The target is the probable leucocin-A immunity protein of Leuconostoc gelidum.

Target sequence: MRKNNILLDDAKIYTNKLYLLLIDRKDDAGYGDICDVLFQVSKKLDSTKNVEALINRLVNYIRITASTNRIKFSKDEEAVIIELGVIGQKAGLNGQYMADFSDKSQFYSIFER

Starting antibody Fv, with heavy (HC) and light (LC) chains each numbered sequentially: VH: QVQLVQSGAEVKKPGASVKVSCKASGYGSILRPIHWVRQAPGQGLEWMGWIVMYFQEANYAQKVQGRVTMTADTSTSTAYMDLRSLRSDDTAVYYCARFMKSSDKTVWGQGTTVTVSS VL: DIVMTQTPLSLSVTPGQPASISCKSSQSLEDSDYKNGLYWYLQKPGQPPQLLIYEASNRTSGVPDRFSGSGSGTDFTLKISRVEAEDVGIYYCMQYLGLTVTFGQGTKVEIK

Predicted structure:
């Protein structure tokens, strides 16, 4: 198996799983923003050239948004975020410094604005 | 708000299959799980699983795994539950539902009666 | 799988008297922020279930004050402070903590 296919498959599985765990709270403060971003990332995963960097930005957005809104994730939600974090850490330093992690717009194309 | 409208009653023979539809209206319906729940006459509620239409992703209760397939047509916002190799104990009312964890905005379809008899 | 156990399975109540239904789960239903993934439904004959209580203790809009839910973790209770004729039907607890759903067996409530 190619490493990139396994990584992409895992990124899709965990992104979708977290979305489904959170979507029923979409109307609660911060959860809607996280769900919207999870959905946008899920759409982009098959076309992105750098899965690790996209997932790194996703995880950092989730953590900042959760902190800002005082969200305490469940054990199942945390386990999924941790798995996404493992994927995102493979982006290295470039993934960490290339994005405004609080900026939701980084996950949308200009046609969705 | 969200409404779930199901297909009409079905009468089937043992060994046949049945496909029940659930048309979802309202904002964001294709992005949330649509659950399937059945209820045999005089019996309790039995969860069968869910599908998320946009992802075409289903999760099945272990009791029904192998005989049920949940599908969806996102262009019509319609979920389907296909139950194969029908037995008389599959006679039930079949519901689709959208459950909510943190609000009272849960919605049930009106139910579809499936009768399996020789 | 989370198993939900409901007691009693049948309850015959004099009008105006209280009723109490217990629901026990095989695992804690407590989620983030001390919320519980426990829900109570009433099903009247020929109708889909109707949500009474969400997150263990929150009444659905339009549900009378005589209905209350309590409990946390694994032990939950639905109380009807004064049973009326319109309260007749089958009551179900439901867990929806993660991505799966489990119902209790149901409690049939009748008027004596």
């Amino acid at each position: 198996m190619r490493k990139n296919n396994i990584l992409l498959d895992d990124a899709k599985i965990y992104t979708n799983k977290l979305y489904l765990l959170l979507i029923d709270r979409k109307d609660d403060a911060g959860y809607g923003d996280i769900c919207d971003v999870l959905f946008q990332v899920s759409k982009k995963l098959d076309s992105t050239k750098n899965v690790e960097a996209l997932i790194n930005r996703l995880v950092n957005y989730i953590r900042i948004t959760a902190s800002t809104n005082r969200i305490k994730f469940s054990k199942d939600e945390e386990a999924v975020i941790i798995e996404l974090g493992v994927i995102g850490q493979k982006a290295g330093l470039n993934g960490q410094y290339m994005a405004d992690f609080s900026d939701k717009s980084q996950f949308y194309s200009i046609f969705e604005r | 708000q969200v409404q779930l409208v199901q297909s009409g009653a079905e009468v089937k023979k043992p060994g046949a299959s049945v496909k029940v539809s659930c048309k979802a209206s309202g904002y964001g319906s294709i992005l949330r799980p649509i659950h399937w729940v059945r209820q045999a006459p005089g019996q309790g509620l039995e969860w069968m699983g869910w599908i998320v239409m946009y992802f075409q992703e289903a999760n099945y209760a272990q009791k029904v795994q192998g005989r049920v397939t949940m599908t969806a047509d996102t262009s019509t916002s319609t979920a389907y539950m296909d139950l194969r190799s029908l037995r008389s104990d599959d006679t039930a009312v079949y519901y689709c539902a959208r459950f909510m964890k943190s609000s009272d905005k849960t919605v049930w379809g009106q139910g579809t009666t499936v009768t399996v008899s020789s | 799988d989370i198993v939900m156990t409901q007691t009693p399975l049948s309850l015959s109540v004099t009008p105006g008297q209280p009723a109490s239904i217990s629901c026990k789960s095989s695992q804690s239903l407590e989620d983030s922020d001390y919320k519980n993934g426990l829900y109570w439904y009433l099903q009247k004959p020929g109708q889909p279930p109707q949500l009474l209580i969400y997150e263990a203790s929150n009444r659905t809009s339009g549900v009378p004050d005589r209905f209350s839910g309590s409990g946390s973790g694994t032990d939950f209770t639905l109380k009807i402070s004064r049973v009326e004729a319109e309260d007749v039907g089958i009551y179900y607890c439901m867990q929806y903590l993660g991505l799966t759903v489990t119902f209790g067996q149901g409690t049939k409530v009748e008027i004596k």

All structures, and all gains, losses and ties, are computed estimates rather than measurements.

The first trial makes HC Tyr54Trp in CDR-H2, where the tyrosine rests against target Phe39 and Lys43. The mutation is predicted to stabilize the complex and enters the working design. Tryptophan keeps only the Phe39 contact, while nearby HC Phe55 reaches target Leu20 and HC Glu57 hydrogen-bonds to target Asn16. The benefit may come from how the surrounding loop settles.

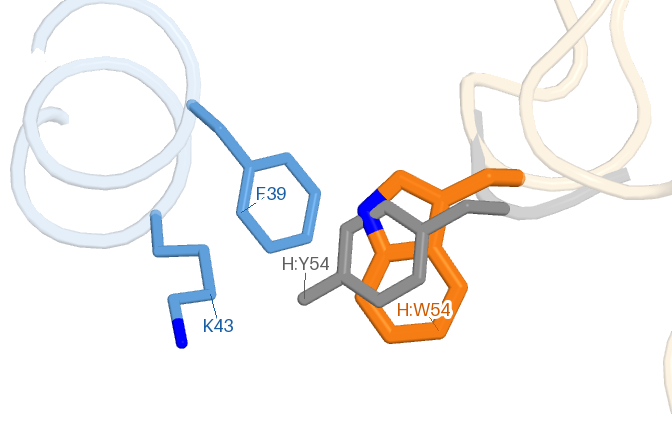
HC Tyr54Trp beside target Phe39 and Lys43, with the old side chain gray, the new one orange and target residues blue. Only one of the repeated predictions is pictured each time, with dashes for its possible hydrogen bonds; the text follows the consensus of the predictions, so the two can differ.

Next come HC Phe55His, Glu57Arg and Phe99Arg. HC Phe55 lies against target Asn16, Tyr19 and Leu20, HC Glu57 bonds to Asn16, and HC Phe99 grazes target Asp24. Together they are predicted to destabilize the complex greatly and are dropped. No reliable pose emerges, though trading two hydrophobic rings for polar side chains plausibly costs packing.

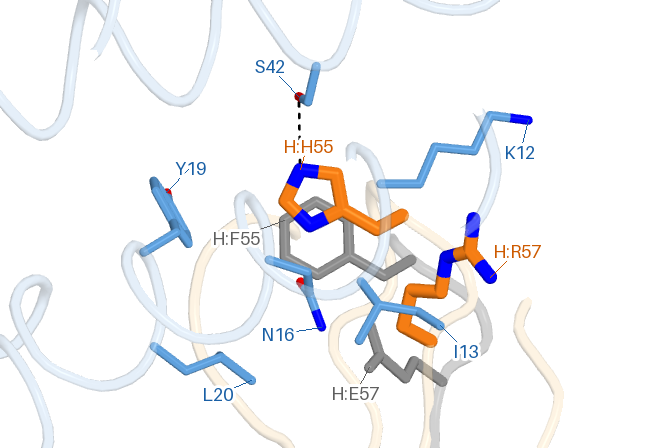
HC Phe55His and Glu57Arg near target Asn16, Tyr19 and Leu20.

LC Asp33Asn alters a CDR-L1 aspartate that hydrogen-bonds with target Arg25, Tyr31 and the Lys72 backbone. Strong destabilization is predicted, so the aspartate stays. Asparagine still bonds to Tyr31 and Lys72, but the bonds made by the residue's own backbone disappear, as do some HC contacts. Even this similarly shaped side chain may shift how the antibody sits.

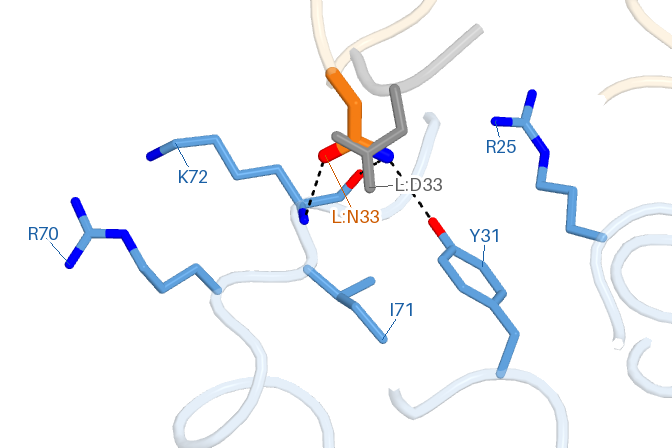
LC Asp33Asn among target Arg25, Tyr31 and Lys72.

The fourth trial combines LC Asp33Asn with LC Tyr34Gly and HC Gln56Gly. The tyrosine bonds to target Glu77 and the Leu21 backbone and touches Arg25 and Ser74; the glutamine has no lasting target contact. This set is predicted to destabilize the complex severely and is discarded. With no trustworthy pose to inspect, extra loop flexibility from the glycines is only a possible cause.

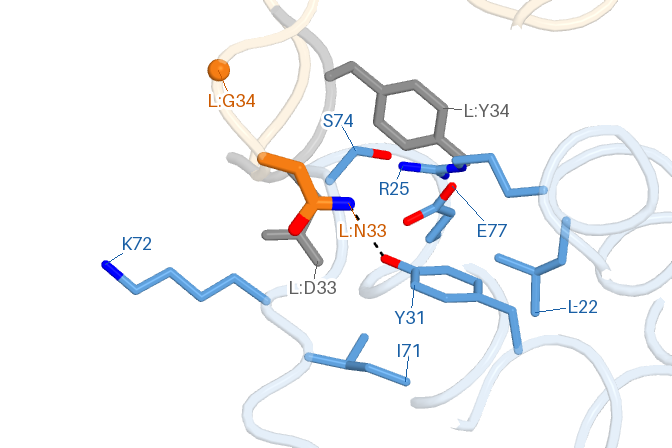
LC Asp33Asn and Tyr34Gly with target Arg25, Tyr31, Lys72 and Glu77.

In CDR-H1, HC Pro33Lys replaces a proline lying against target Leu20. It is predicted to stabilize the complex and is carried forward. Lysine preserves that contact, hydrogen-bonds to the Leu20 backbone and forms a salt bridge with target Asp24, which HC Arg32 gives up. It probably fits because its hydrocarbon stem covers the leucine while its charged tip reaches the acid.

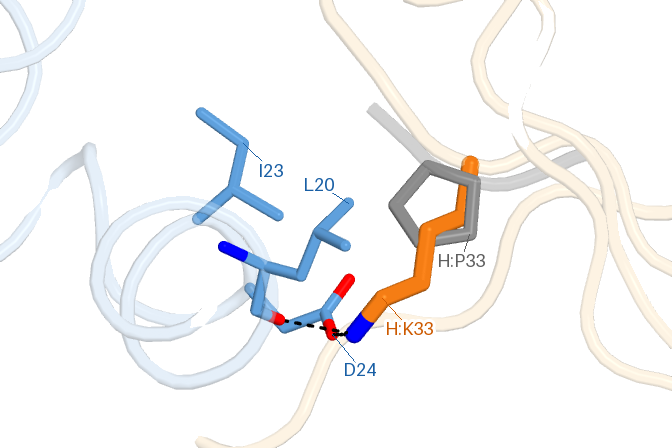
HC Pro33Lys by target Leu20, Ile23 and Asp24, with the old binder laid onto the new pose.

LC Asp33Gln changes the aspartate that now touches target Arg25, Tyr31, Ile71 and Lys72. The prediction is a less stable complex, and the working design stands. Glutamine retains only the Tyr31 hydrogen bond, suggesting that it is too long to fit against the Lys72 backbone.

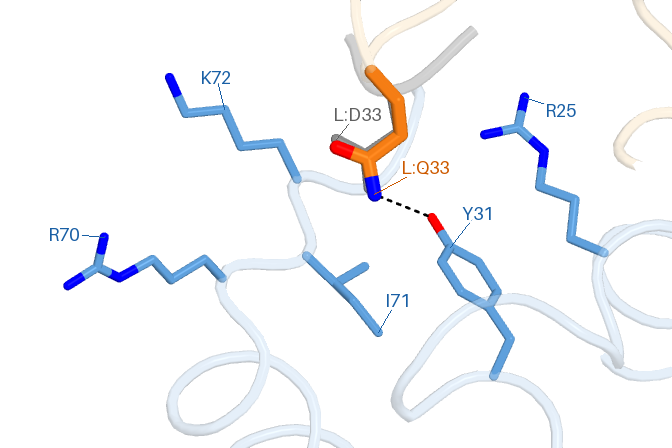
LC Asp33Gln near target Arg25, Tyr31, Ile71 and Lys72.

The seventh trial joins LC Asp33Val, at that same site, to HC Trp54Tyr and HC Ser102Asp. The tryptophan currently touches target Phe39 and Lys43, and the CDR-H3 serine bonds to target Asp28. The trio is predicted to destabilize the complex and is set aside. HC Tyr54 touches only Phe39, HC Asp102 turns to target Arg25 and Lys26, and LC Val33 merely leans on target Lys72. Valine's lost hydrogen bonds may contribute, but its effect is not isolated.

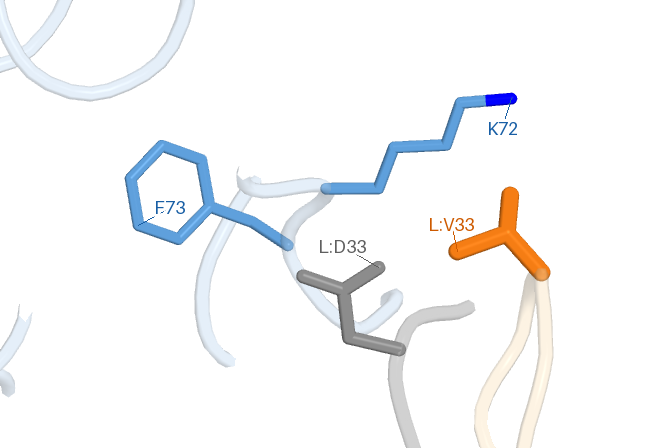
LC Asp33Val beside target Lys72 and Phe73, with the old binder overlaid on the new pose.

HC Phe99Leu, at the CDR-H3 ring that brushes target Asp24, now accompanies LC Asp33Asn and Tyr34Gly, whose original side chains bond to target Tyr31 and Glu77, respectively. Predicted stability is essentially unchanged, and none is kept. Leucine still brushes Asp24, asparagine bonds to Tyr31 and the Lys72 backbone, and glycine makes no steady contact. The LC pair seems better tolerated than in the fourth trial, perhaps because HC Lys33 is present or HC Gln56 is intact.

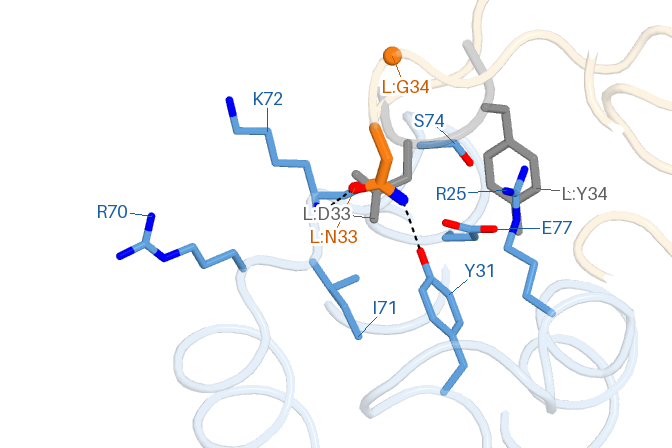
LC Asp33Asn and Tyr34Gly facing target Tyr31, Lys72, Ser74 and Glu77.

HC Trp54Tyr is then tried alone, changing the ring against target Phe39 and Lys43. It is predicted neither to stabilize nor to destabilize the complex appreciably, so tryptophan remains. Tyrosine reaches both target residues, which suggests that tryptophan's earlier advantage depends on the surrounding sequence.

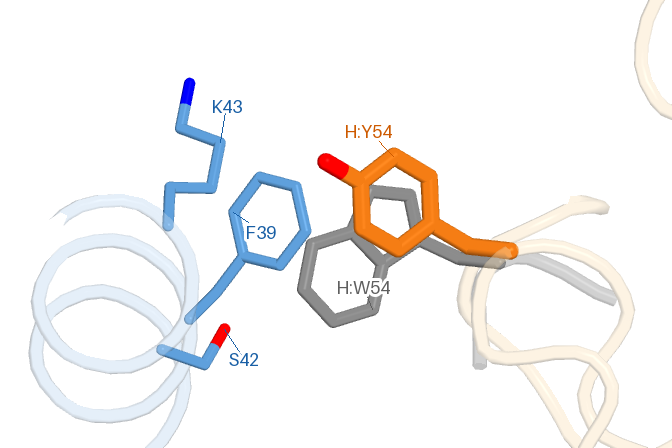
HC Trp54Tyr with target Phe39, Ser42 and Lys43.

The tenth trial makes HC Trp50Phe, Val52Asp and Ser102Tyr. The tryptophan and valine, both in CDR-H2, press against target Leu20, while the serine bonds to target Asp28. A large destabilization is predicted, and all three are rejected. There is no dependable pose, but placing a charge against leucine is a plausible penalty, as is crowding at the serine's site.

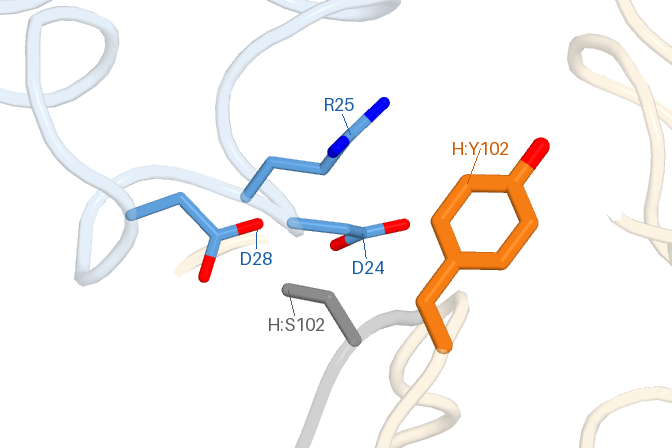
HC Ser102Tyr near target Asp24, Arg25 and Asp28.

HC Lys105Asn, at a CDR-H3 position with no steady target partner, comes with LC Asp33Asn and Tyr34Gly, where the old residues engage target Arg25, Tyr31, Lys72 and Glu77. The combination is predicted to stabilize the complex and becomes the working design. The LC pair behaves as in the eighth trial, while HC Asn105 skims target Asp27 and HC Met100 gains contact with it. Comparison with that trial hints that CDR-H3 makes the difference, perhaps by settling closer to Asp27, although HC Lys105Asn is not tested alone.

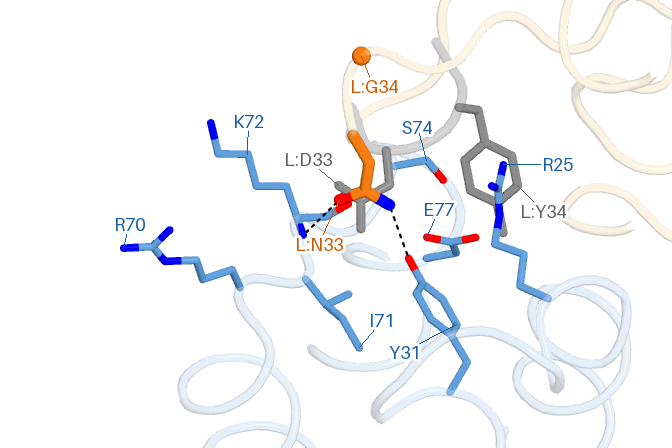
LC Asp33Asn and Tyr34Gly alongside target Arg25, Tyr31, Lys72 and Glu77.

The twelfth trial brings HC Trp54Tyr, Gln56Gly and Met100Leu. The tryptophan meets target Phe39 and Lys43, the glutamine has no regular partner, and the methionine lies along target Asp24 and Asp27. These mutations are predicted to destabilize the complex and go no further. Tyrosine loses Lys43, glycine gains no partner, and leucine hardly reaches either aspartate. Looser CDR-H3 packing or a more flexible CDR-H2 could be responsible.

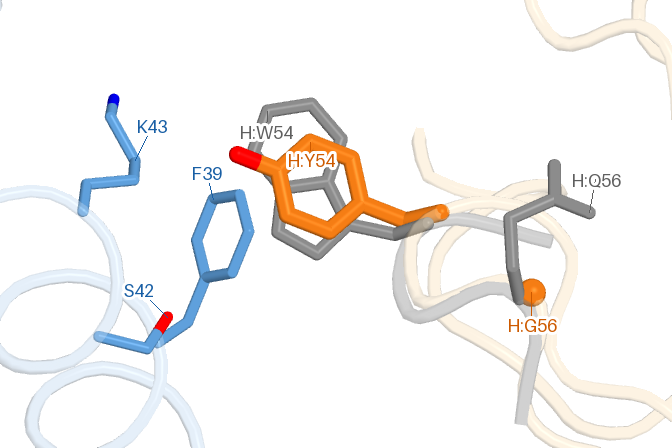
HC Trp54Tyr and Gln56Gly by target Phe39, Ser42 and Lys43.

HC Trp54Tyr is next combined with HC Arg32Tyr and LC Gly37Met. In the working design, the arginine touches target Ile23 and Lys26 and again pairs with Asp24, while the CDR-L1 glycine has no consistent contact. Slight stabilization is predicted, and all three are adopted. HC Tyr32 keeps Ile23 and Lys26 without the salt bridge, HC Tyr54 touches target Phe39, and LC Met37 grazes target Arg25. Elsewhere, HC Lys33 gains target Ile23 and HC Asn105 bonds to target Asp27. The arginine's charge may be dispensable because HC Lys33 already pairs with Asp24.

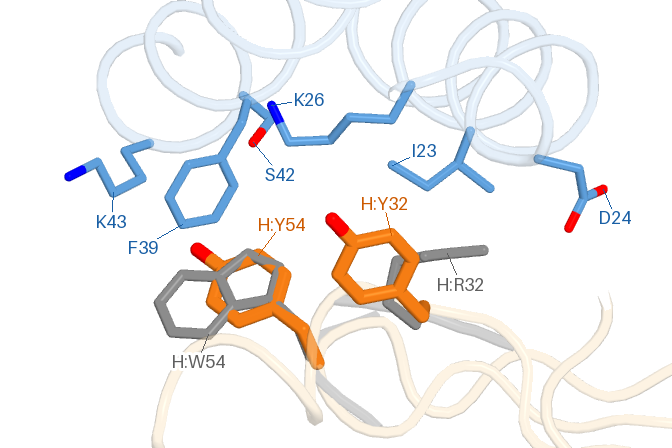
HC Arg32Tyr and Trp54Tyr with target Ile23, Asp24, Lys26 and Phe39.

HC Met100Asn replaces a methionine now resting on target Asp24. Predicted stability hardly moves, and methionine is retained. Asparagine hydrogen-bonds to target Asp27 instead, apparently an even exchange of packing for a polar contact.

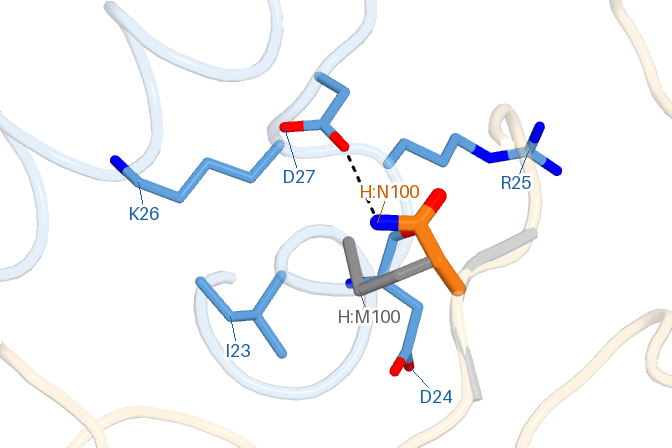
HC Met100Asn near target Asp24 and Asp27.

The best design overall comes from the thirteenth trial and is predicted to form a far more stable complex than the start. It carries HC Arg32Tyr, Pro33Lys and Lys105Asn, with LC Asp33Asn, Tyr34Gly and Gly37Met.

Final sequence: VH: QVQLVQSGAEVKKPGASVKVSCKASGYGSILYKIHWVRQAPGQGLEWMGWIVMYFQEANYAQKVQGRVTMTADTSTSTAYMDLRSLRSDDTAVYYCARFMKSSDNTVWGQGTTVTVSS VL: DIVMTQTPLSLSVTPGQPASISCKSSQSLEDSNGKNMLYWYLQKPGQPPQLLIYEASNRTSGVPDRFSGSGSGTDFTLKISRVEAEDVGIYYCMQYLGLTVTFGQGTKVEIK

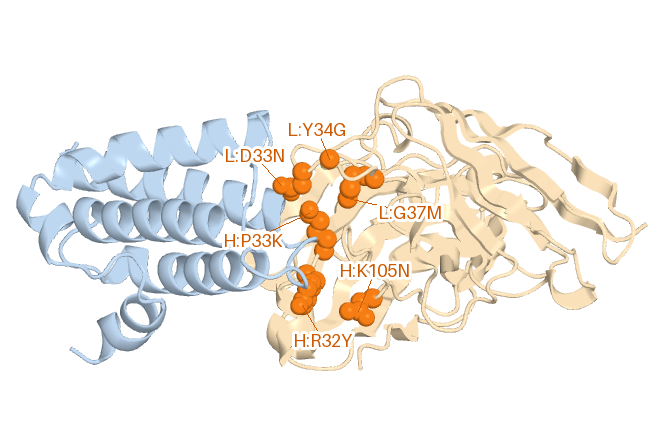
The whole final complex, target pale blue and binder pale orange, with side chains that differ from the start as orange spheres.

Against this target, the predictions favor hydrophobic cover for its helices: HC Trp50 and Val52 on target Leu20, HC Phe55 on target Tyr19, and HC Leu31 with either tyrosine or tryptophan at HC 54 on target Phe39. They also favor lysine at HC 33, linking the target's Leu20 backbone to Asp24.

Along the target's loops, the preferred design uses small polar side chains: HC Ser102 for target Asp28, HC Ser103 and Asn105 for target Asp27, and LC Asn33 for target Tyr31 and the Lys72 backbone. Aspartate also suits LC 33, whereas asparagine fares well only in certain combinations. The predictions discourage glutamine there and, less certainly because the mutations come in groups, valine at that position, glycine at HC 56, and charged or polar replacements in the hydrophobic patch around target Leu20.